# Substitutions in a minibinder against salutaridine reductase

The target was salutaridine reductase from fabids, possibly a single domain of it.

Target sequence: MGENAMSFRTILRQTYELTMSCLQTNYYGNKLVCKALIPLLQLSNSPRIVNVSSLFGQLQFVSNENARKELRNVDELTEEKVDKVVEGFLEDVKENLIDIKGWPTNYYAYIVSKAALNAYARVLGKNYPNIAINSVHPVYVKRTLLTTPG

Starting binder: MPRSNITIRIALDYGGLGDDPADKDDDGSPVISISLTVERDSDDDDDDDDDDDDGFRLTVPLNNVSLDALSARVEEVKELVARARRRLARR

Predicted structure:
Amino acid sequence: MGENAMSFRTILRQTYELTMSCLQTNYYGNKLVCKALIPLLQLSNSPRIVNVSSLFGQLQFVSNENARKELRNVDELTEEKVDKVVEGFLEDVKENLIDIKGWPTNYYAYIVSKAALNAYARVLGKNYPNIAINSVHPVYVKRTLLTTPG
Amino acid sequence: MPRSNITIRIALDYGGLGDDPADKDDDGSPVISISLTVERDSDDDDDDDDDDDDGFRLTVPLNNVSLDALSARVEEVKELVARARRRLARR
């Protein structure tokens, strides 16, 4: 075979597309569901949202210093700020800047998507103090820590 | 209005290795799980709890991860829950 590997441009495009799919599902999809169902939750005497998250969504894994600082600052955190972190991450993936910008070298799409999910949950908790918002991690989270899929 | 407890469990988990069966449908697609529980207060006087079957659980498969498809499914869920609440409010 004269062409024995994908071209660099093809790999970058596929990497961006997979990263986008991860953010669309884990962050943007979760946010869409939360926003759409909040009016229904407000009819409840004990409203609750339970997000399936991950230990990989902890801020210690968000190695980009600017993003970690922004997401850690809960007092000043807003939906717009979480969105800007996600958008900046997606742009850095698109431009092949993951290493230069100090994002995680492995599993970075998943880490960022779940960290953003958790950050948005904190924003919701501030905006709707009557809604109990919890994150749970799957029972087999140890299996996840033992594997490093991309 | 009767007391109600609404819990929404959102199991959108692209790229995870956690395969809790409660968080996936039969073909491994992610799901949204919604639990609606209505409690009848004994001082409410509408009913004692003899035929109190006021809870239901709705699991919504997300076989499609596009935001448009997700939005449409969520609107269906809102309608189903609204009907359940109207039924329970008549008691």

Nothing here was measured: the structures and the effects on binding were all computational predictions.

## 1. R3E

The R3E variant's predicted affinity stayed about level with the running best, our starting design. Arginine and glutamate both rested against target Asn45, so charge seemed to matter little in this binder loop. Arg3 stayed.

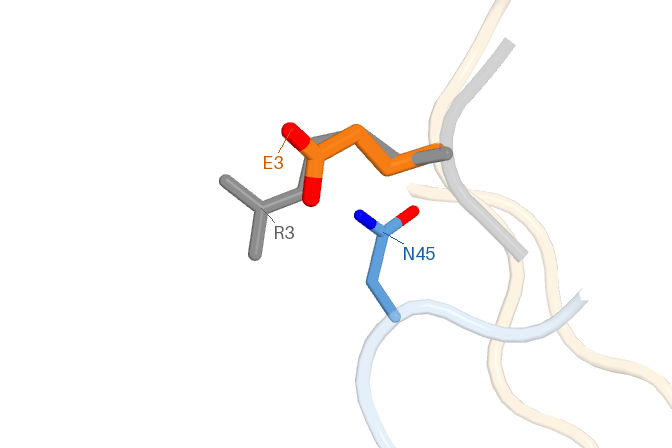
R3E beside target Asn45, with the old side chain gray, the new one orange and target residues blue. Each close-up shows one of several predicted models, with close polar atoms joined by dashes; some don't hold up in repeat predictions, and the text doesn't count them.

## 2. A89L

Next came A89L, which was predicted to bind more strongly and became the running best. Neither alanine nor leucine, near the end of the binder's helix, kept any lasting contact with the target, so the contacts left this gain unexplained.

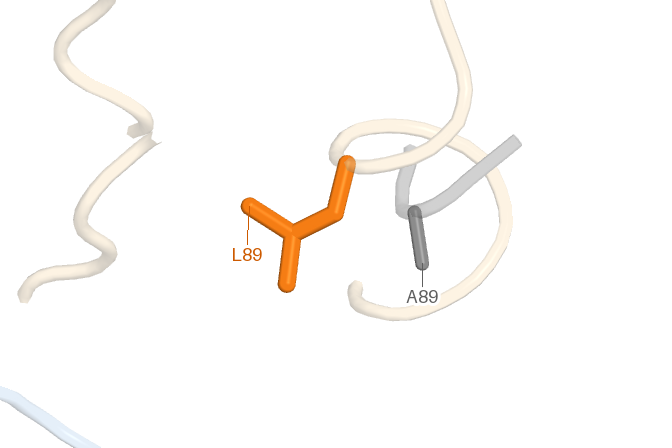
A89L, with no target residue close enough to draw.

## 3. S4K+R85A

Variant S4K+R85A brought a predicted loss of affinity and was dropped. In the binder's first strand, Lys4 lost one of serine's backbone hydrogen bonds to target Asn45. On the helix, Ala85 touched target Leu40 but gave up arginine's packing and hydrogen bond with Leu43. Either substitution could have been responsible.

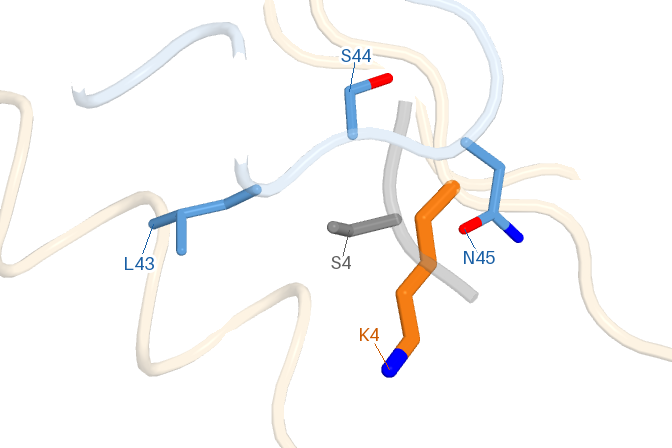
S4K with target Leu43, Ser44 and Asn45.

## 4. A22G

For A22G, computed binding was on par with the running best. This binder loop position had no stable target contact with or without its methyl group, and Ala22 remained.

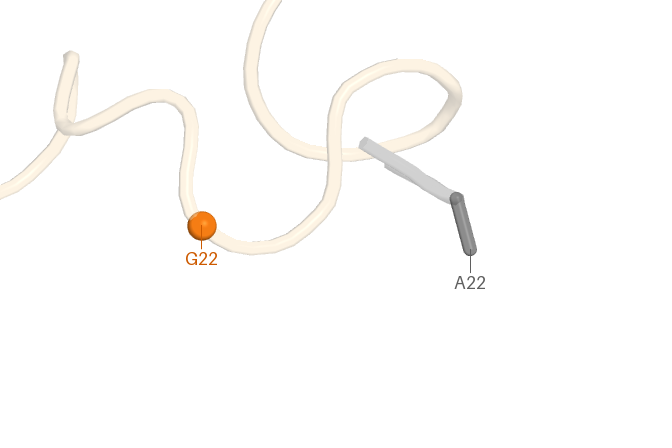
A22G, with the old binder overlaid on the new pose and no target residue nearby.

## 5. T7R

Judged against the running best, T7R made little difference to predicted binding. Like threonine, the new arginine in the first strand lay against target Arg48. That brought two positive charges together, apparently at little cost, but Thr7 was retained.

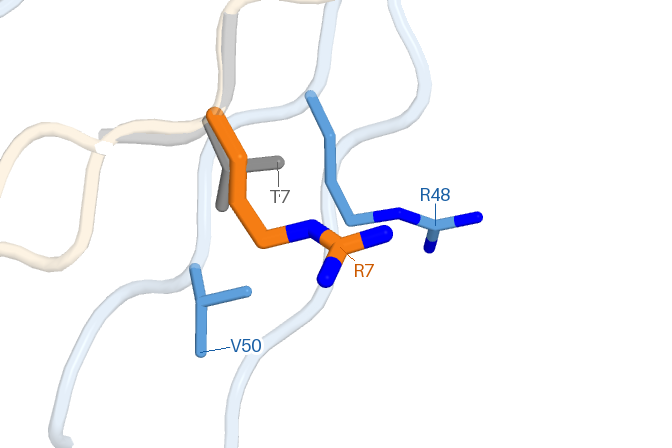
T7R with target Arg48 and Val50.

## 6. F56V

The F56V variant's expected affinity also matched the running best. The binder's Phe56, in its third strand, did not steadily engage the target, and neither did valine. The phenylalanine stayed.

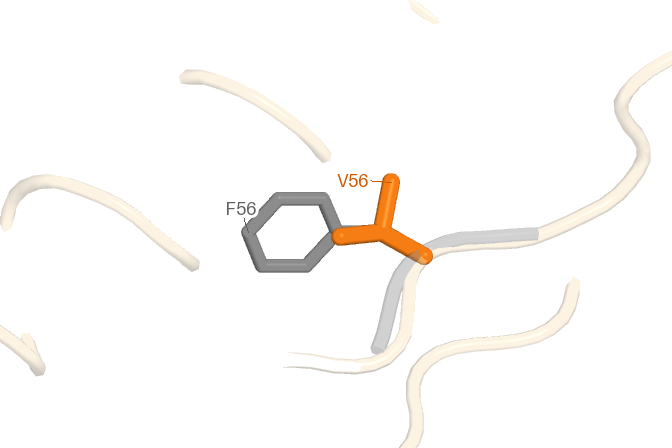
F56V, with no target residue within drawing range.

## 7. I10W+G55L

Then came I10W+G55L, predicted to bind far more weakly and discarded. Binder Ile10 had nestled against target Asn30 and Val33 while its backbone paired with Val50 and Val52. Tryptophan reached further, to Cys34 and Ile49, and hydrogen-bonded to Asn30, yet the backbone pairing vanished. The bulky ring may have pried the strands apart, although Leu55, away from the target, could also have contributed.

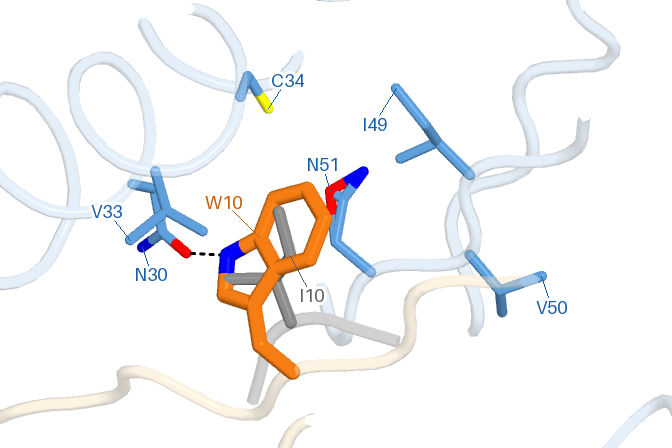
I10W among target Asn30, Val33, Cys34, Ile49, Val50 and Asn51.

## 8. Y14R+G55P

Variant Y14R+G55P came out at predicted parity and was not kept. In the binder loop, Arg14 preserved tyrosine's packing on target Ser21, Cys22 and Thr25 and its backbone hydrogen bond to Asn26. It added hydrogen bonds to Ser21 and Thr25, while Pro55 stayed clear of the target. Notice that extra bonds brought no net gain.

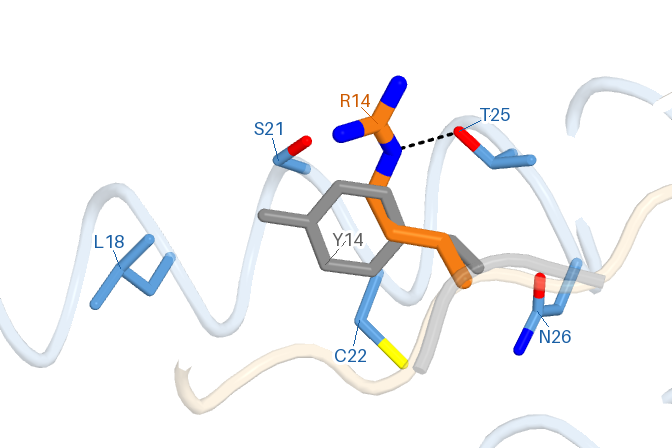
Y14R with target Leu18, Ser21, Cys22, Thr25 and Asn26.

## 9. L17R

With L17R, modelled binding was comparable to the running best. Leu17, in a binder loop, had only grazed target Phe56, Tyr107 and Tyr110, so arginine probably sacrificed little in losing those contacts. Leucine remained.

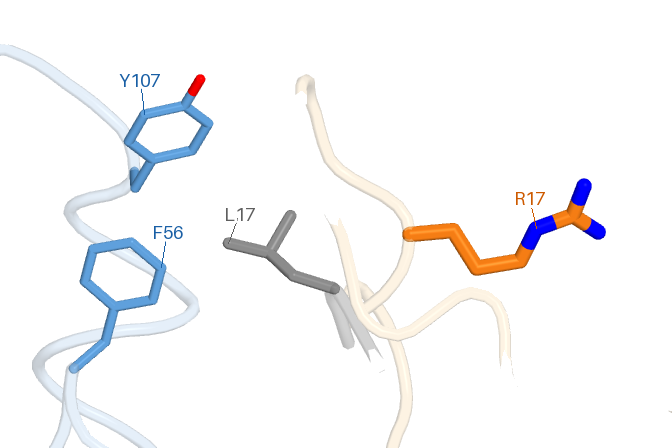
L17R near target Phe56 and Tyr107.

## 10. I6K+L17M

Against the running best, I6K+L17M diminished predicted binding and was set aside. Binder Ile6 had sat against target Leu40, Leu41 and Ser44, with backbone hydrogen bonds to Ser44 and Arg48. Lysine kept none of this, the pose shifted, and binder Arg3 and Ser4 lost their hold too. Met17 merely brushed target Tyr110. The likelier cause was putting a charge on a hydrophobic patch.

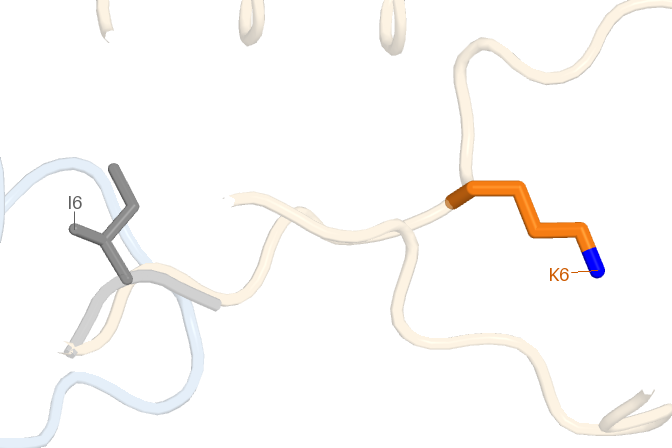
I6K, with the old binder overlaid on the new pose and no target residue nearby.

## 11. A11N+K78R

The A11N+K78R variant's predicted affinity rose, making it the new running best. In the first strand, Asn11 touched target Val52 just as alanine had. On the helix, Arg78 repeated lysine's hydrogen bond to the backbone of target Ala36 and its packing on Leu37. These contacts explained little, and neither substitution could be credited alone.

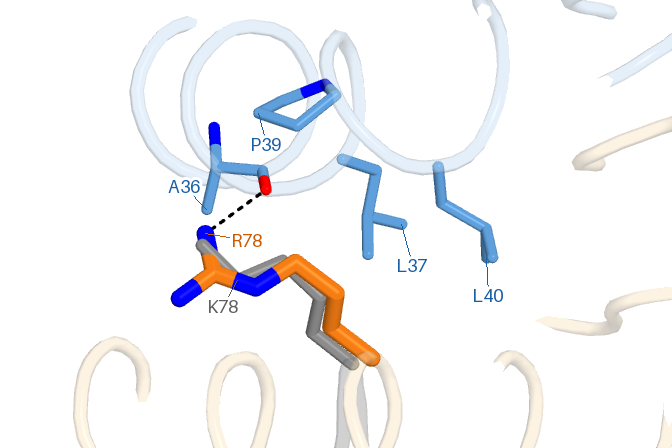
K78R with target Ala36, Leu37, Pro39 and Leu40.

## 12. I10Y+D19Y

We turn to I10Y+D19Y, which was computed to bind far more weakly and was rejected. Tyr10 reached target Asn30, Cys34, Ile49 and Asn51 but lost isoleucine's contact with Val33 and the backbone pairing with Val52. Tyr19, in a loop, only skimmed target Pro138. As with tryptophan, a ring at position 10 seemed too large for proper strand pairing, though neither was tested alone.

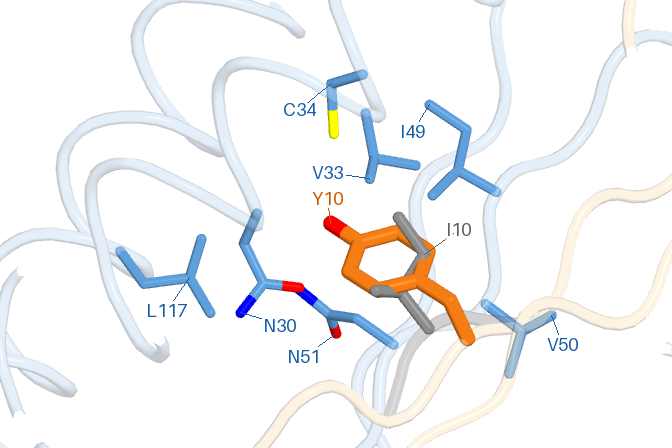
I10Y among target Asn30, Val33, Cys34, Ile49, Val50, Asn51 and Leu117.

## 13. R9A

Variant R9A left predicted affinity about unchanged. Binder Arg9 had lain across target Val50 and Val52, whereas alanine scarcely reached Val50. This strand position seemed to depend little on its side chain, and Arg9 stayed.

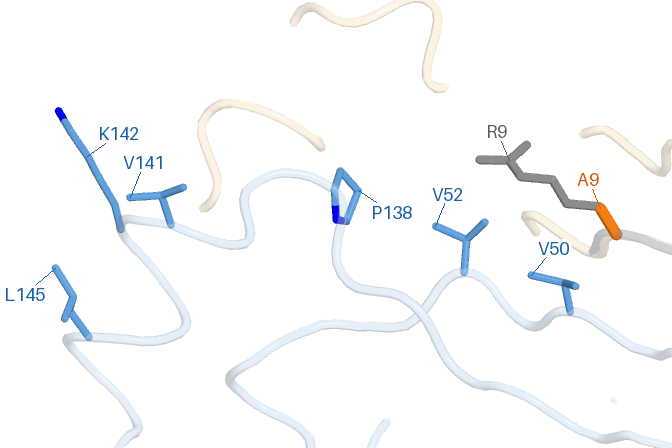
R9A with target Val50, Val52, Pro138, Val141, Lys142 and Leu145.

## 14. S4E+L67V

For S4E+L67V, predicted binding was far weaker than the running best, and both substitutions were dropped. Glu4, like lysine earlier, lost a backbone hydrogen bond to target Asn45. On the binder's helix, Val67 traded leucine's contacts with target Tyr28 and Leu32 for one with Gln24. Valine's shorter reach and poor helix propensity may have hurt, but the two effects could not be separated.

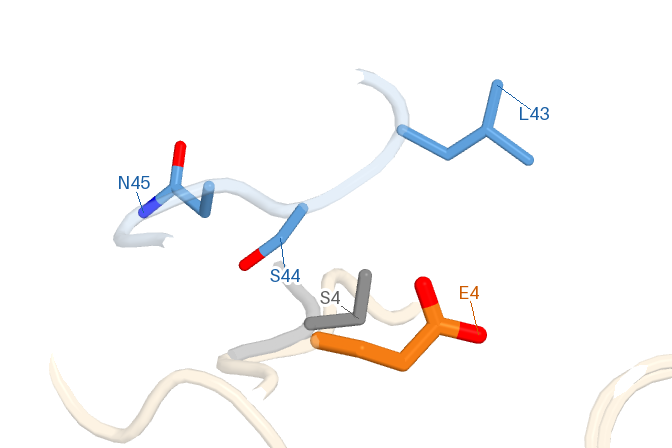
S4E with target Leu43, Ser44 and Asn45.

## 15. S4H+L67Y

Judged against the running best, S4H+L67Y improved predicted binding and took its place. His4 kept serine's backbone bonds to target Asn45, rested on Ser44 instead of bonding to it, and added a hydrogen bond to the Leu43 backbone. Tyr67 retained leucine's contacts with target Tyr28 and Leu32 and extended to Gln24 and Gly29. A broad ring plausibly suited the open surface beside that glycine, though either substitution might have supplied the gain.

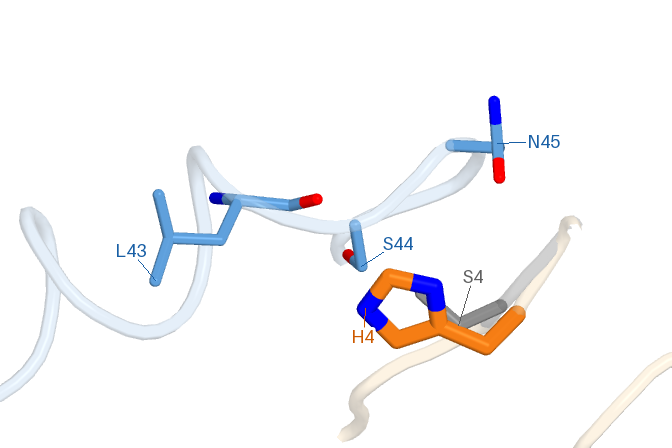
S4H with target Leu43, Ser44 and Asn45.

## 16. I32Q+R83A

The I32Q+R83A variant's expected affinity held level, and the running best stood. Binder Ile32, in a loop, by now had no persistent target contact, and glutamine only glanced off target Thr25. Helix position 83 stayed out of the interface with either residue.

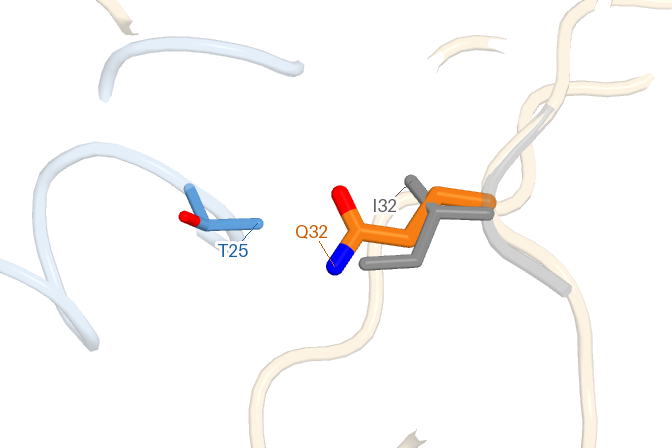
I32Q near target Thr25.

## 17. L36F

Next was L36F, predicted to bind more weakly and not adopted. Leu36, in the binder's second strand, had leaned on target Leu37, and phenylalanine lost that contact. The larger, rigid ring perhaps could not fit where leucine did.

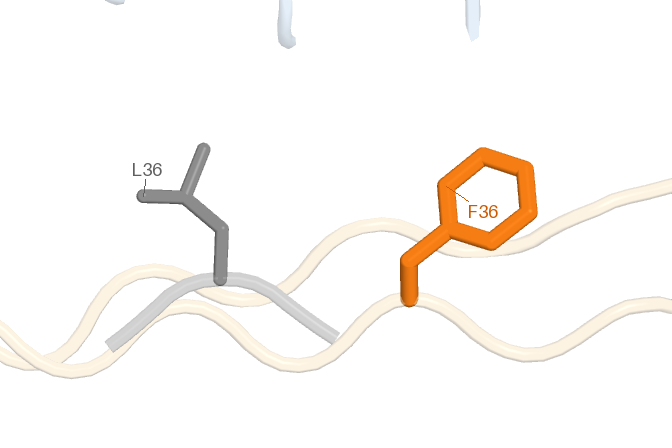
L36F, with the old binder overlaid on the new pose and no target residue nearby.

## 18. L36F+D52P

Variant L36F+D52P also gave a predicted loss and was discarded. Phe36 again missed target Leu37, and binder loop position 52 lay off the interface as either aspartate or proline. Since L36F had lost ground alone, it was probably the main cause.

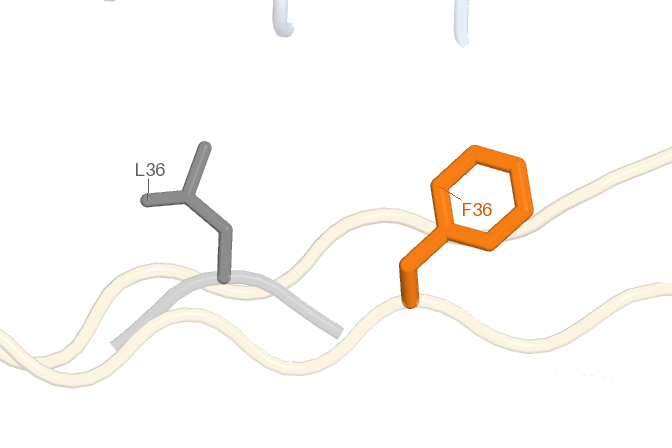
L36F in this variant, with the old binder overlaid on the new pose and no target residue nearby.

## The resulting design

The overall best came from variant 15 and carried S4H+A11N+L67Y+K78R+A89L. It was predicted to bind far better than the starting design, with a confidently modelled interface.

Final binder: MPRHNITIRINLDYGGLGDDPADKDDDGSPVISISLTVERDSDDDDDDDDDDDDGFRLTVPLNNVSYDALSARVEEVRELVARARRRLLRR

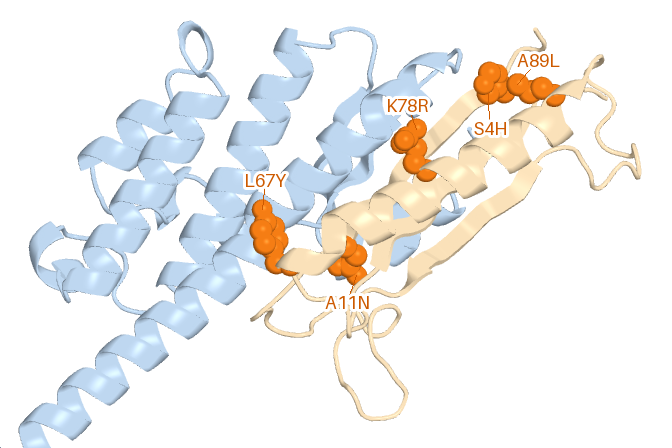
The whole final complex, with the target pale blue, the binder pale orange and side chains that differ from the start as orange spheres.

So what did this target want? The predictions favored a binder strand whose backbone paired with the target's Arg48 to Val52, with aliphatic side chains at binder positions 6, 8 and 10 covering target Val33, Leu37, Leu40 and Leu41. Variants with lysine at 6 or a large ring at 10 disrupted that pairing and fared worse. At binder position 4, histidine appeared in an improved variant, and lysine and glutamate only in poorer ones, always alongside another substitution.

On the binder's helix, the favored design placed Tyr67 over target Tyr28 and Leu32, followed by hydrophobic Leu70, Val74 and Val81, with Arg78 against target Leu37 and Arg85 against Leu43. Variants shortening 67 or 85 lost predicted affinity. Binder position 36 did better with leucine than phenylalanine, and Leu89 helped for reasons the contacts did not reveal.

In the binder loop, Leu12 and Tyr14 lay along the target helix around Thr25, and Asp13 formed a salt bridge with target Lys114, although 12 and 13 were never varied. Binder positions 3, 7, 9, 14 and 17 tolerated the substitutions tried. Above all, the predictions favored preserving strand pairing and snug hydrophobic packing over simply adding contacts.